Edits to a minibinder against a Gemmatimonadaceae LEA-2 protein

The starting design is an 88-residue minibinder that rests two of its helices against a late embryogenesis abundant protein LEA-2 subgroup domain-containing protein from a Gemmatimonadaceae bacterium. All structures and binding outcomes described here are computed, not measured.

Target, possibly one domain of the full protein: MLSILPLAGGCMWRRPAADLPAPVAMTYTVPVTVESRFREDLTLYILHDGMASRLQRIGSSSTTKFVVPAHLIGSMGELALQVEGVGARSGMSGRFSTGRLRVLPGQGVVWTLETRLERSFAQVVPVESMVADTTRR

Starting binder: QANLRESEREPATDQDPKNIQAFLEGRPPSLEQLRERFERIRLDDLEFMAALIRNVIRQGAYPERAARLLRMLEEMVRERERRVRAAQ

Co-folded model of the target and the binder:
């Protein structure tokens, strides 16, 4: 690696992506794993600036992994996730949320949704622990 | 500075990480100006900002300026922790 990532800010495609300025180090992304044991599909949202943004579908009895982009993370590390039932026939009433989490750079979130949602829990963990999961489900 | 109670300190705002970034880039505010601001900020937000700077150092960006800022922040956190213990 050269001394620092931001080596050049060219306006032409002479040296593609390698010449782009490095990202500002004061921003970061957050990896998230949603382990759903809930028996219905859910729609996942992120809450930011008083608004809910739809991220994706969470399948019943599934594990979903994604990365929250920096612009959806609060300036002091705030992160809140929410799920809702899919469609009018869902047995889920209303919305269920992690509440506000604070996530430092180098951390991620593991959100375990239980068959009874009130027993669900979110954990803020080092990112290293999220990539080491291999053995059994 | 030393005569503020922790309950009288302010939460950090969106401007504080922006000011840190400006310092890292060699622009105002100065390190001394950051110190003056951080004396008014509550301890848990100082700890968060120290974690941001540790991340900057881990990435290898701005190594000299980030190290200077981290040393200052860590000193301030240790001093604040001593005062909190002494007040108990």
């Amino acid at each position: 690696m050269l001394s620092i990532l931001p080596l050049a800010g060219g306006c032409m495609w002479r040296r593609p992506a390698a010449d782009l300025p490095a990202p500002v180090a004061m921003t970061y992304t957050v990896p998230v794993t949603v382990e759903s044991r809930f028996r219905e599909d859910l729609t996942l949202y992120i809450l930011h600036d008083g608004m809910a943004s739809r991220l994706q579908r969470i399948g019943s009895s599934s594990t979903t992994k994604f990365v929250v982009p920096a612009h959806l993370i609060g300036s002091m590390g705030e992160l809140a996730l929410q799920v809702e039932g899919v469609g009018a026939r869902s047995g889920m009433s209303g919305r269920f949320s992690t509440g506000r989490l604070r996530v430092l750079p180098g951390q991620g979130v593991v959100w375990t949704l239980e068959t009874r949602l009130e027993r669900s829990f979110a954990q803020v963990v080092p990112v290293e622990s999220m990539v080491a999961d291999t053995t059994r489900r | 500075q030393a005569n503020l109670r922790e309950s009288e300190r302010e939460p950090a705002t969106d401007q504080d990480p922006k000011n840190i970034q400006a310092f890292l880039e060699g622009r105002p505010p100065s390190l001394e100006q950051l110190r003056e601001r951080f004396e008014r900020i509550r301890l848990d937000d100082l700890e968060f900002m120290a974690a941001l700077i540790r991340n900057v150092i881990r990435q290898g960006a701005y190594p000299e300026r980030a190290a200077r800022l981290l040393r200052m922040l860590e000193e301030m956190v240790r001093e604040r922790e001593r005062r909190v213990r002494a007040a108990q």

The binder's first helix and the loop before it lie against target S75, M76 and M26. Its third helix runs from target R102, M76 and G77, past L104, P105 and Y28, to M26 and A25. Each variant is built on and compared with the current lead, initially the starting design.

The first edit, A12S, changes a binder loop alanine that packs against target M76. It is predicted to disfavor binding, and the lead is unchanged. The serine still touches M76, so the contacts do not explain the loss, although a hydroxyl may suit this nonpolar neighbor less well than a methyl group.

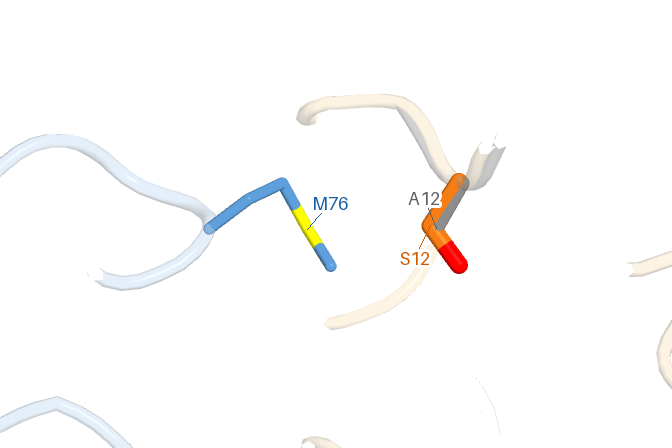
A12S beside target M76, with the old side chain in gray, the new one in orange and target residues in blue. In every panel, a dashed line is a polar contact in that particular model; a bond that most other predictions lack is treated as absent in the text.

D45P replaces a third-helix aspartate that forms a salt bridge with target R102 and rests on M76. The D45P form is predicted to grip the target far less tightly and is dropped. No reliable bound structure emerges. Proline cannot supply the negative charge and also interrupts helical hydrogen bonding, so either effect could be responsible.

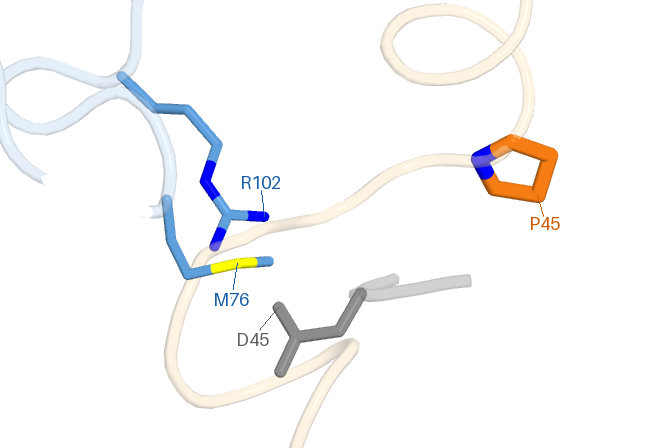
D45P, overlaid on the earlier design's pose, with target M76 and R102.

Q21N+D45K+L52I alters the binder's Q21, which touches target M26, along with the salt-bridging D45 and L52, which sits against target M26, Y28 and P105. The expected effect on affinity is strongly detrimental, and the lead stands. The model cannot place this variant with confidence. A lysine facing R102 would turn attraction into repulsion, but its share cannot be separated from that of the other edits.

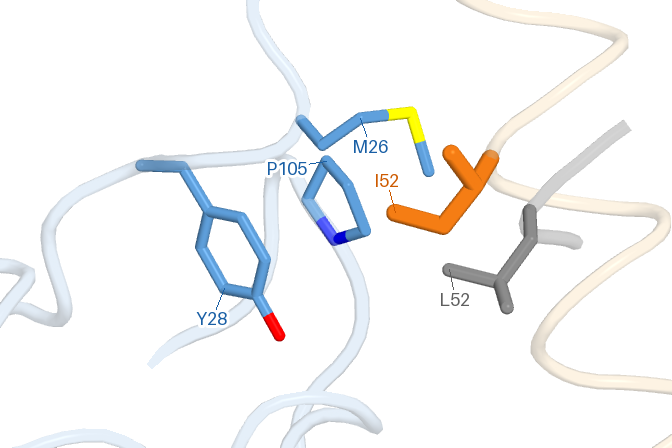
L52I with target M26, Y28 and P105.

P17E changes a first-helix proline that contacts target M76. Introducing it decreases the predicted affinity, so it is not kept. The glutamate reaches target M26, S75 and M76 and hydrogen bonds to the M76 backbone, while binder Q21 loses touch with M26. The cost of holding a charge between methionines may outweigh the new bond.

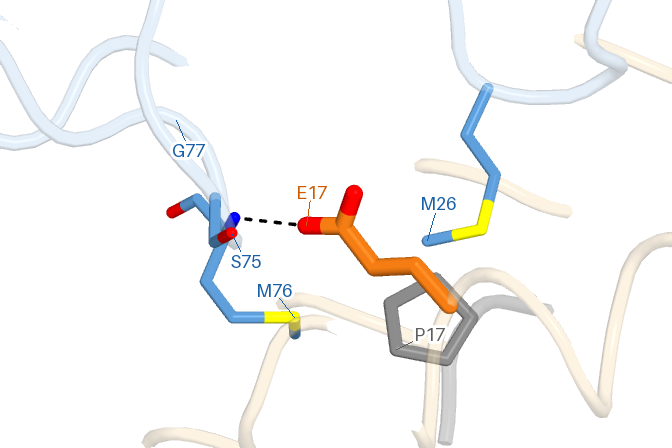
P17E with target M26, S75, M76 and G77.

A12V+D14L+L52M edits the alanine beside target M76, the aspartate that hydrogen bonds to target S75, and the leucine against M26, Y28 and P105. The combination is predicted to disfavor binding strongly and is set aside. It yields no dependable pose. Leucine cannot make the side-chain bond to S75, although altered packing at binder positions 12 or 52 could matter as much.

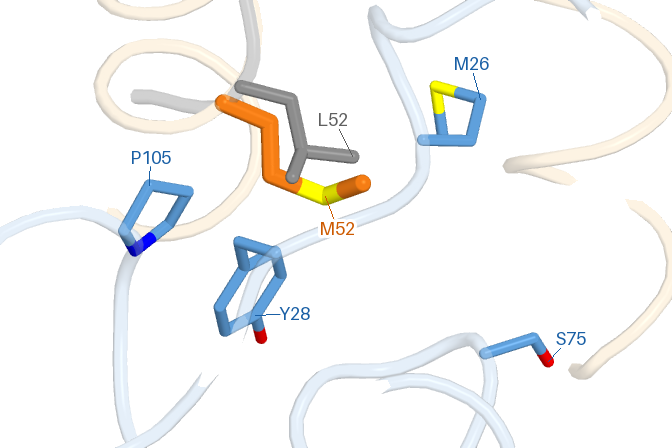
L52M with target M26, Y28, S75 and P105.

P17L+N55H+M72I replaces the proline on target M76, a third-helix asparagine against target P105, and a fourth-helix methionine with no stable target contact. This form is predicted to grip the target far more tightly and becomes the current lead, carrying all three edits forward.

Binder H55 keeps the P105 contact, packs against target Y28 and hydrogen bonds to the backbone of T27, a combination that suits a flat, polar ring. L17 offers M76 a nonpolar partner, while I72 stays off the interface. Binder Y62 also gains a contact with target A22. The histidine shows the most visible change, but no variant isolates its contribution.

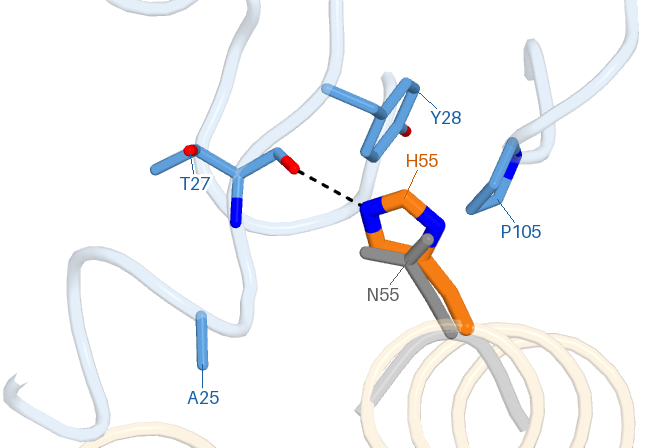
N55H with target A25, T27, Y28 and P105.

F48S changes the third-helix phenylalanine that lies among target M76, G77, R102 and L104. The computed effect on affinity is strongly detrimental, and F48 is retained. The serine hydrogen bonds to R102 but gives up the ring's packing. Binder H55 also loses target Y28, and binder Y62 loses target A22. A small polar group probably leaves too much of this surface uncovered.

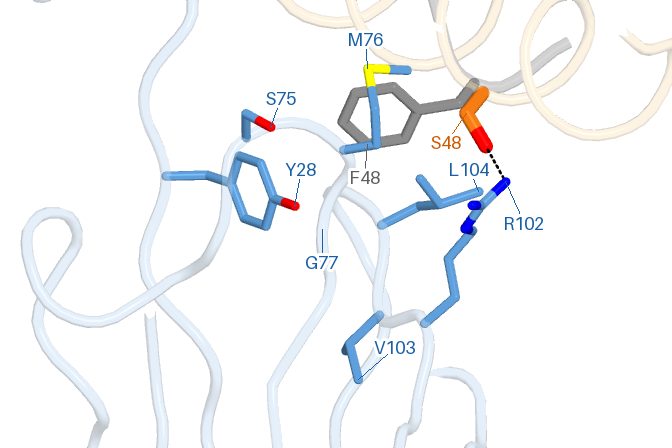
F48S with target Y28, M76, G77, R102 and L104 among the surrounding residues.

L24T+F48Y+R58N alters the same phenylalanine, a first-helix leucine against target A22 and M26, and an arginine that only grazes target P105. Introducing these edits lowers the predicted affinity, and none is kept. Binder Y48 hydrogen bonds to target Y28 and packs on Y28, M76, G77 and L104, though no longer on R102. Neither T24 nor N58 holds a lasting contact. Binder E25 and Y62 lose target A22, and binder V56 loses target A25. Thinner packing around the target's short helix is a plausible cause, so the tyrosine itself cannot be judged.

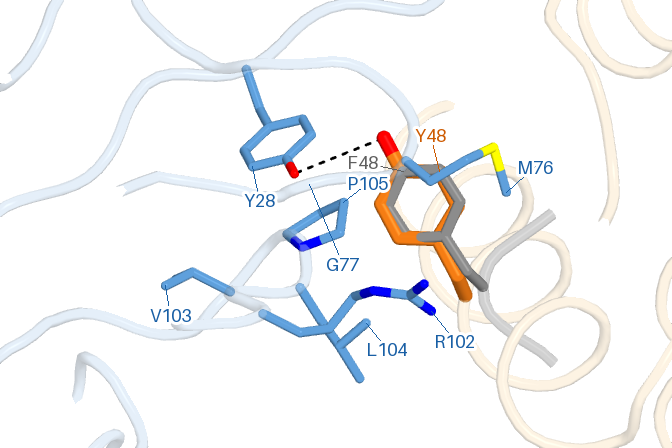
F48Y with target Y28, M76, G77, R102 and L104 among the surrounding residues.

L52S+V56F+Q59E changes a run of third-helix positions. In the lead, L52 touches target M26 and Y28, V56 touches A25 and M26, and Q59 packs on A25 and hydrogen bonds to its backbone. These edits are predicted to disfavor binding strongly, leaving the lead in place.

The binder shifts on the target. Its S52 only brushes M26 and P105, F56 keeps just M26, and E59 disengages. Other links also disappear: binder Q21 to target M26, E25 to A22, and H55 to the T27 backbone. Shrinking one side chain while enlarging its neighbor may spoil the fit, and glutamate lacks glutamine's hydrogen bond donor.

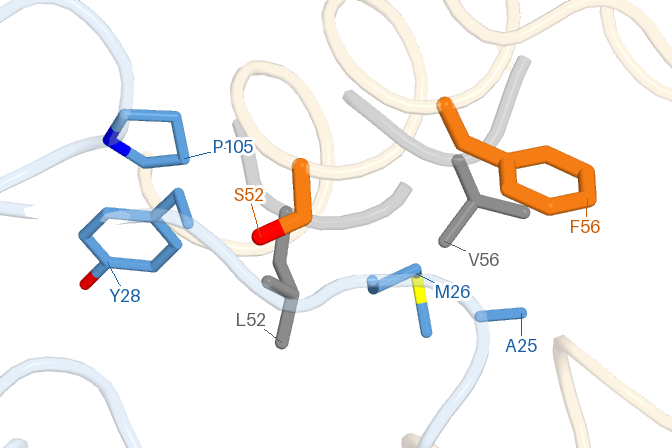
V56F and L52S with target A25, M26, Y28 and P105.

N3H changes a loop residue near the binder's N-terminus that has no regular contact with the target. The N3H form is predicted to grip the target more tightly and becomes the current lead. The histidine makes no regular contact either, so the interface offers no direct explanation.

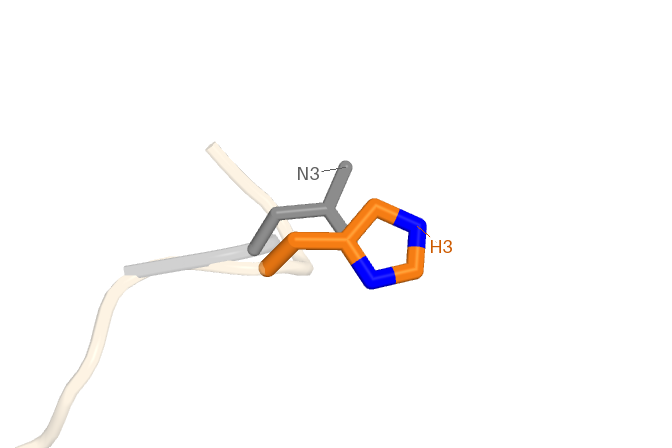
N3H, with no target residue close enough to be drawn.

G26Y replaces a glycine in the loop after the binder's first helix, which has no stable target contact. The expected effect on affinity is strongly detrimental, and the glycine stays. The variant has no trustworthy docked structure. Glycine permits backbone angles that other residues resist, and the loop may need them to position the helix.

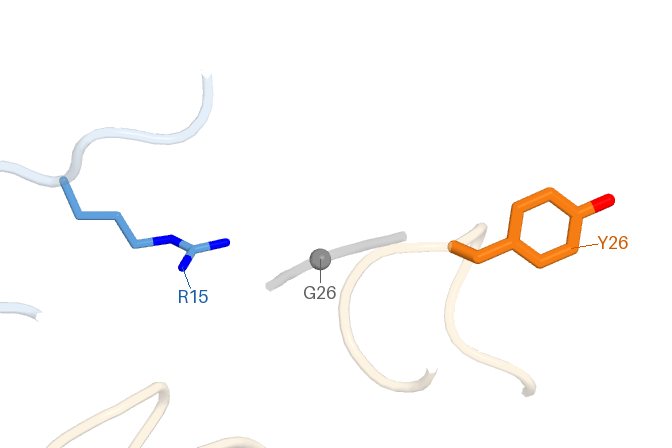
G26Y, overlaid on the earlier design's pose, with target R15.

D14N changes the binder aspartate that hydrogen bonds to target S75. Introducing it leaves the predicted affinity about the same, and the lead keeps D14. Asparagine preserves the bond, suggesting that a polar group of this size serves here with or without a charge.

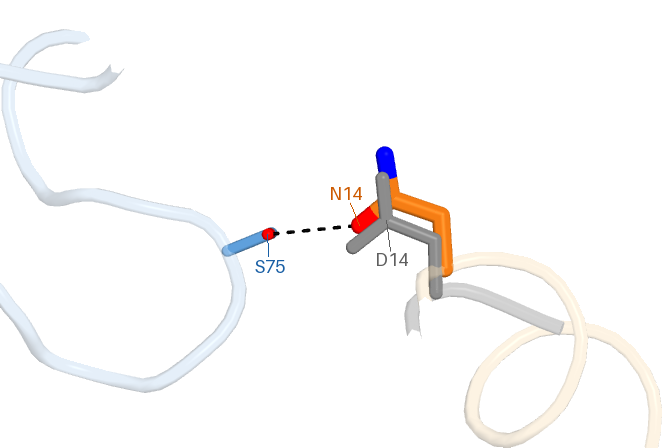
D14N with target S75.

D14Y+Q21E+L52F alters that same aspartate, the glutamine now lying against target A22, P23 and M26, and the leucine on M26 and Y28. Together the edits are predicted to disfavor binding strongly, and they are discarded. No convincing pose is found. The larger rings may crowd the interface, or the new charge may sit poorly against nonpolar residues, but this variant cannot distinguish between these causes.

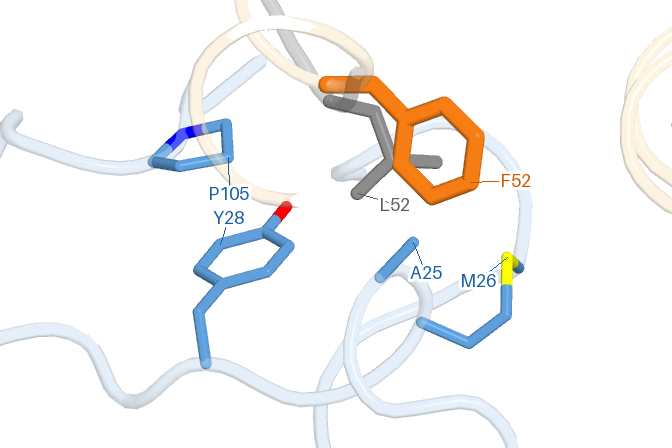
L52F with target A25, M26, Y28 and P105.

G26A+R27Q+D44N changes two binder loop residues without lasting target contacts and a third-helix aspartate that makes a backbone hydrogen bond with target R102. This form is predicted to grip the target far less tightly and is not carried forward. Its placement on the target is uncertain. The result fits a need for glycine at binder position 26, as G26Y suggests, although removing a negative charge near R102 could also contribute.

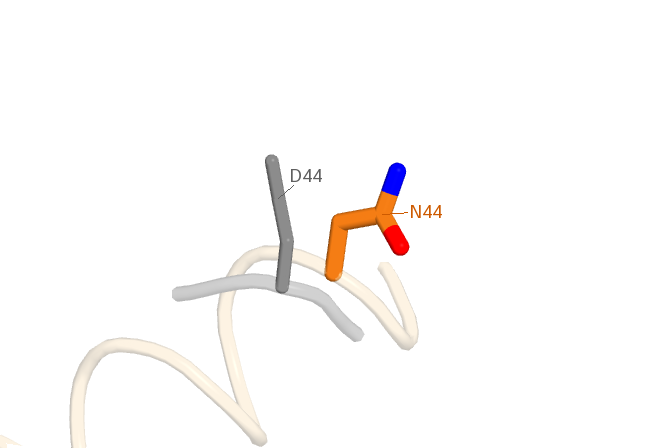
D44N, overlaid on the earlier design's pose, with no target residue close enough to be drawn.

L17K+L24V+E25Q edits the binder's first helix, where L17 packs on target M26 and M76, L24 packs on A22 and M26, and E25 touches A22 and hydrogen bonds to its backbone. The computed effect on affinity is detrimental, and the lead holds.

Binder K17 keeps M76 and bonds to the target's S75 backbone but loses M26, while the binder's new valine only skims target V24. Binder Q25 and Q21 bond to the backbone of target V24, and Q25, V56 and Y62 pack against that residue. Meanwhile Q21 leaves target A22 and P23, and D45 leaves M76. The new bonds apparently fail to offset the reduced cover on the target's methionines, though no single edit can be blamed.

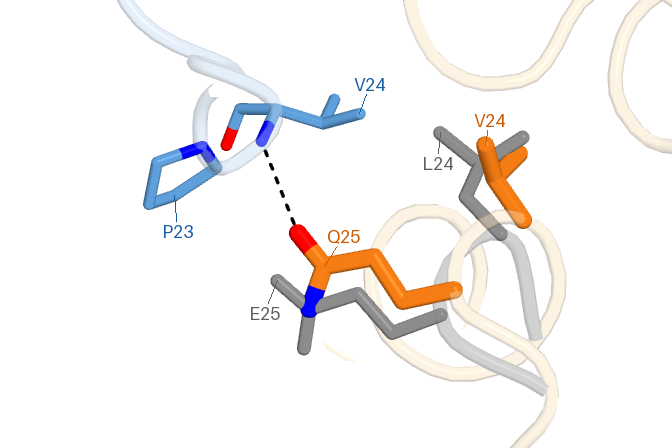
E25Q and L24V with target P23 and V24.

Q59R replaces the binder glutamine that rests on target A25 and bonds to its backbone. Introducing it leaves the predicted affinity essentially unchanged, so the lead keeps Q59. The arginine still packs on A25 and hydrogen bonds to the backbones of target V24, A25 and T27. Those bonds may only repay the cost of immobilizing and desolvating a long, charged side chain.

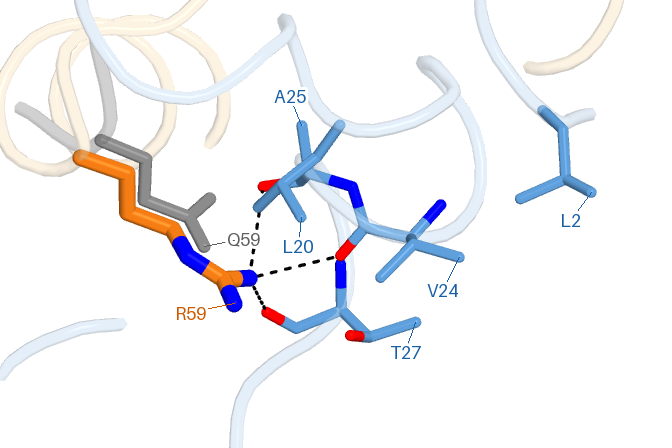
Q59R with target L2, L20, V24, A25 and T27.

The best design overall is the starting binder with N3H+P17L+N55H+M72I. It has a confidently modelled interface and is predicted to bind far better than the start.

Final binder: QAHLRESEREPATDQDLKNIQAFLEGRPPSLEQLRERFERIRLDDLEFMAALIRHVIRQGAYPERAARLLRILEEMVRERERRVRAAQ

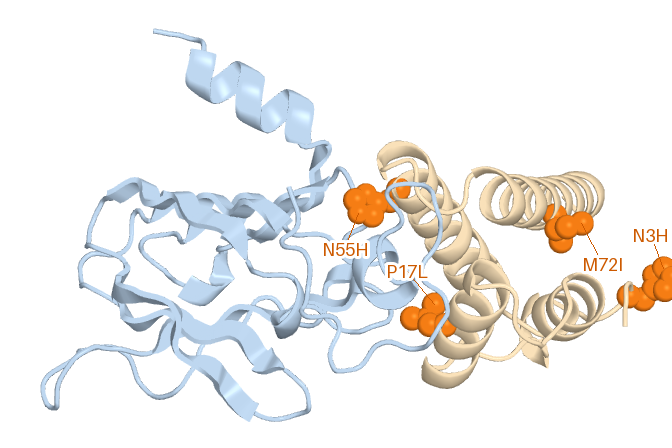
The final complex, with the target in pale blue, the binder in pale orange and the side chains that differ from the start as orange spheres.

The predictions favor a binder that covers this target's nonpolar surface. Binder F48 supplies a large ring against target Y28, M76, G77, R102 and L104, with A51 alongside on L104. Binder L17, I20, L24, L52 and V56 provide aliphatic packing around target M26, while L17 and A12 cover M76. Every variant that replaces L52 fares far worse, although each also carries other edits.

Around this core, the favored polar groups are an aspartate at binder position 45 facing target R102, aspartate or asparagine at 14 for S75, and glutamine or arginine at 59 for the A25 backbone. The best design also uses H55 to pack on target Y28 and P105 while bonding to T27, and Q21, E25 and Y62 to hold the region around target A22. The predictions argue against proline or positive charge at binder position 45, a small polar residue at 48, charge at 17, serine at 12 and replacement of the loop glycine at 26. New hydrogen bonds do not appear to compensate for lost nonpolar packing.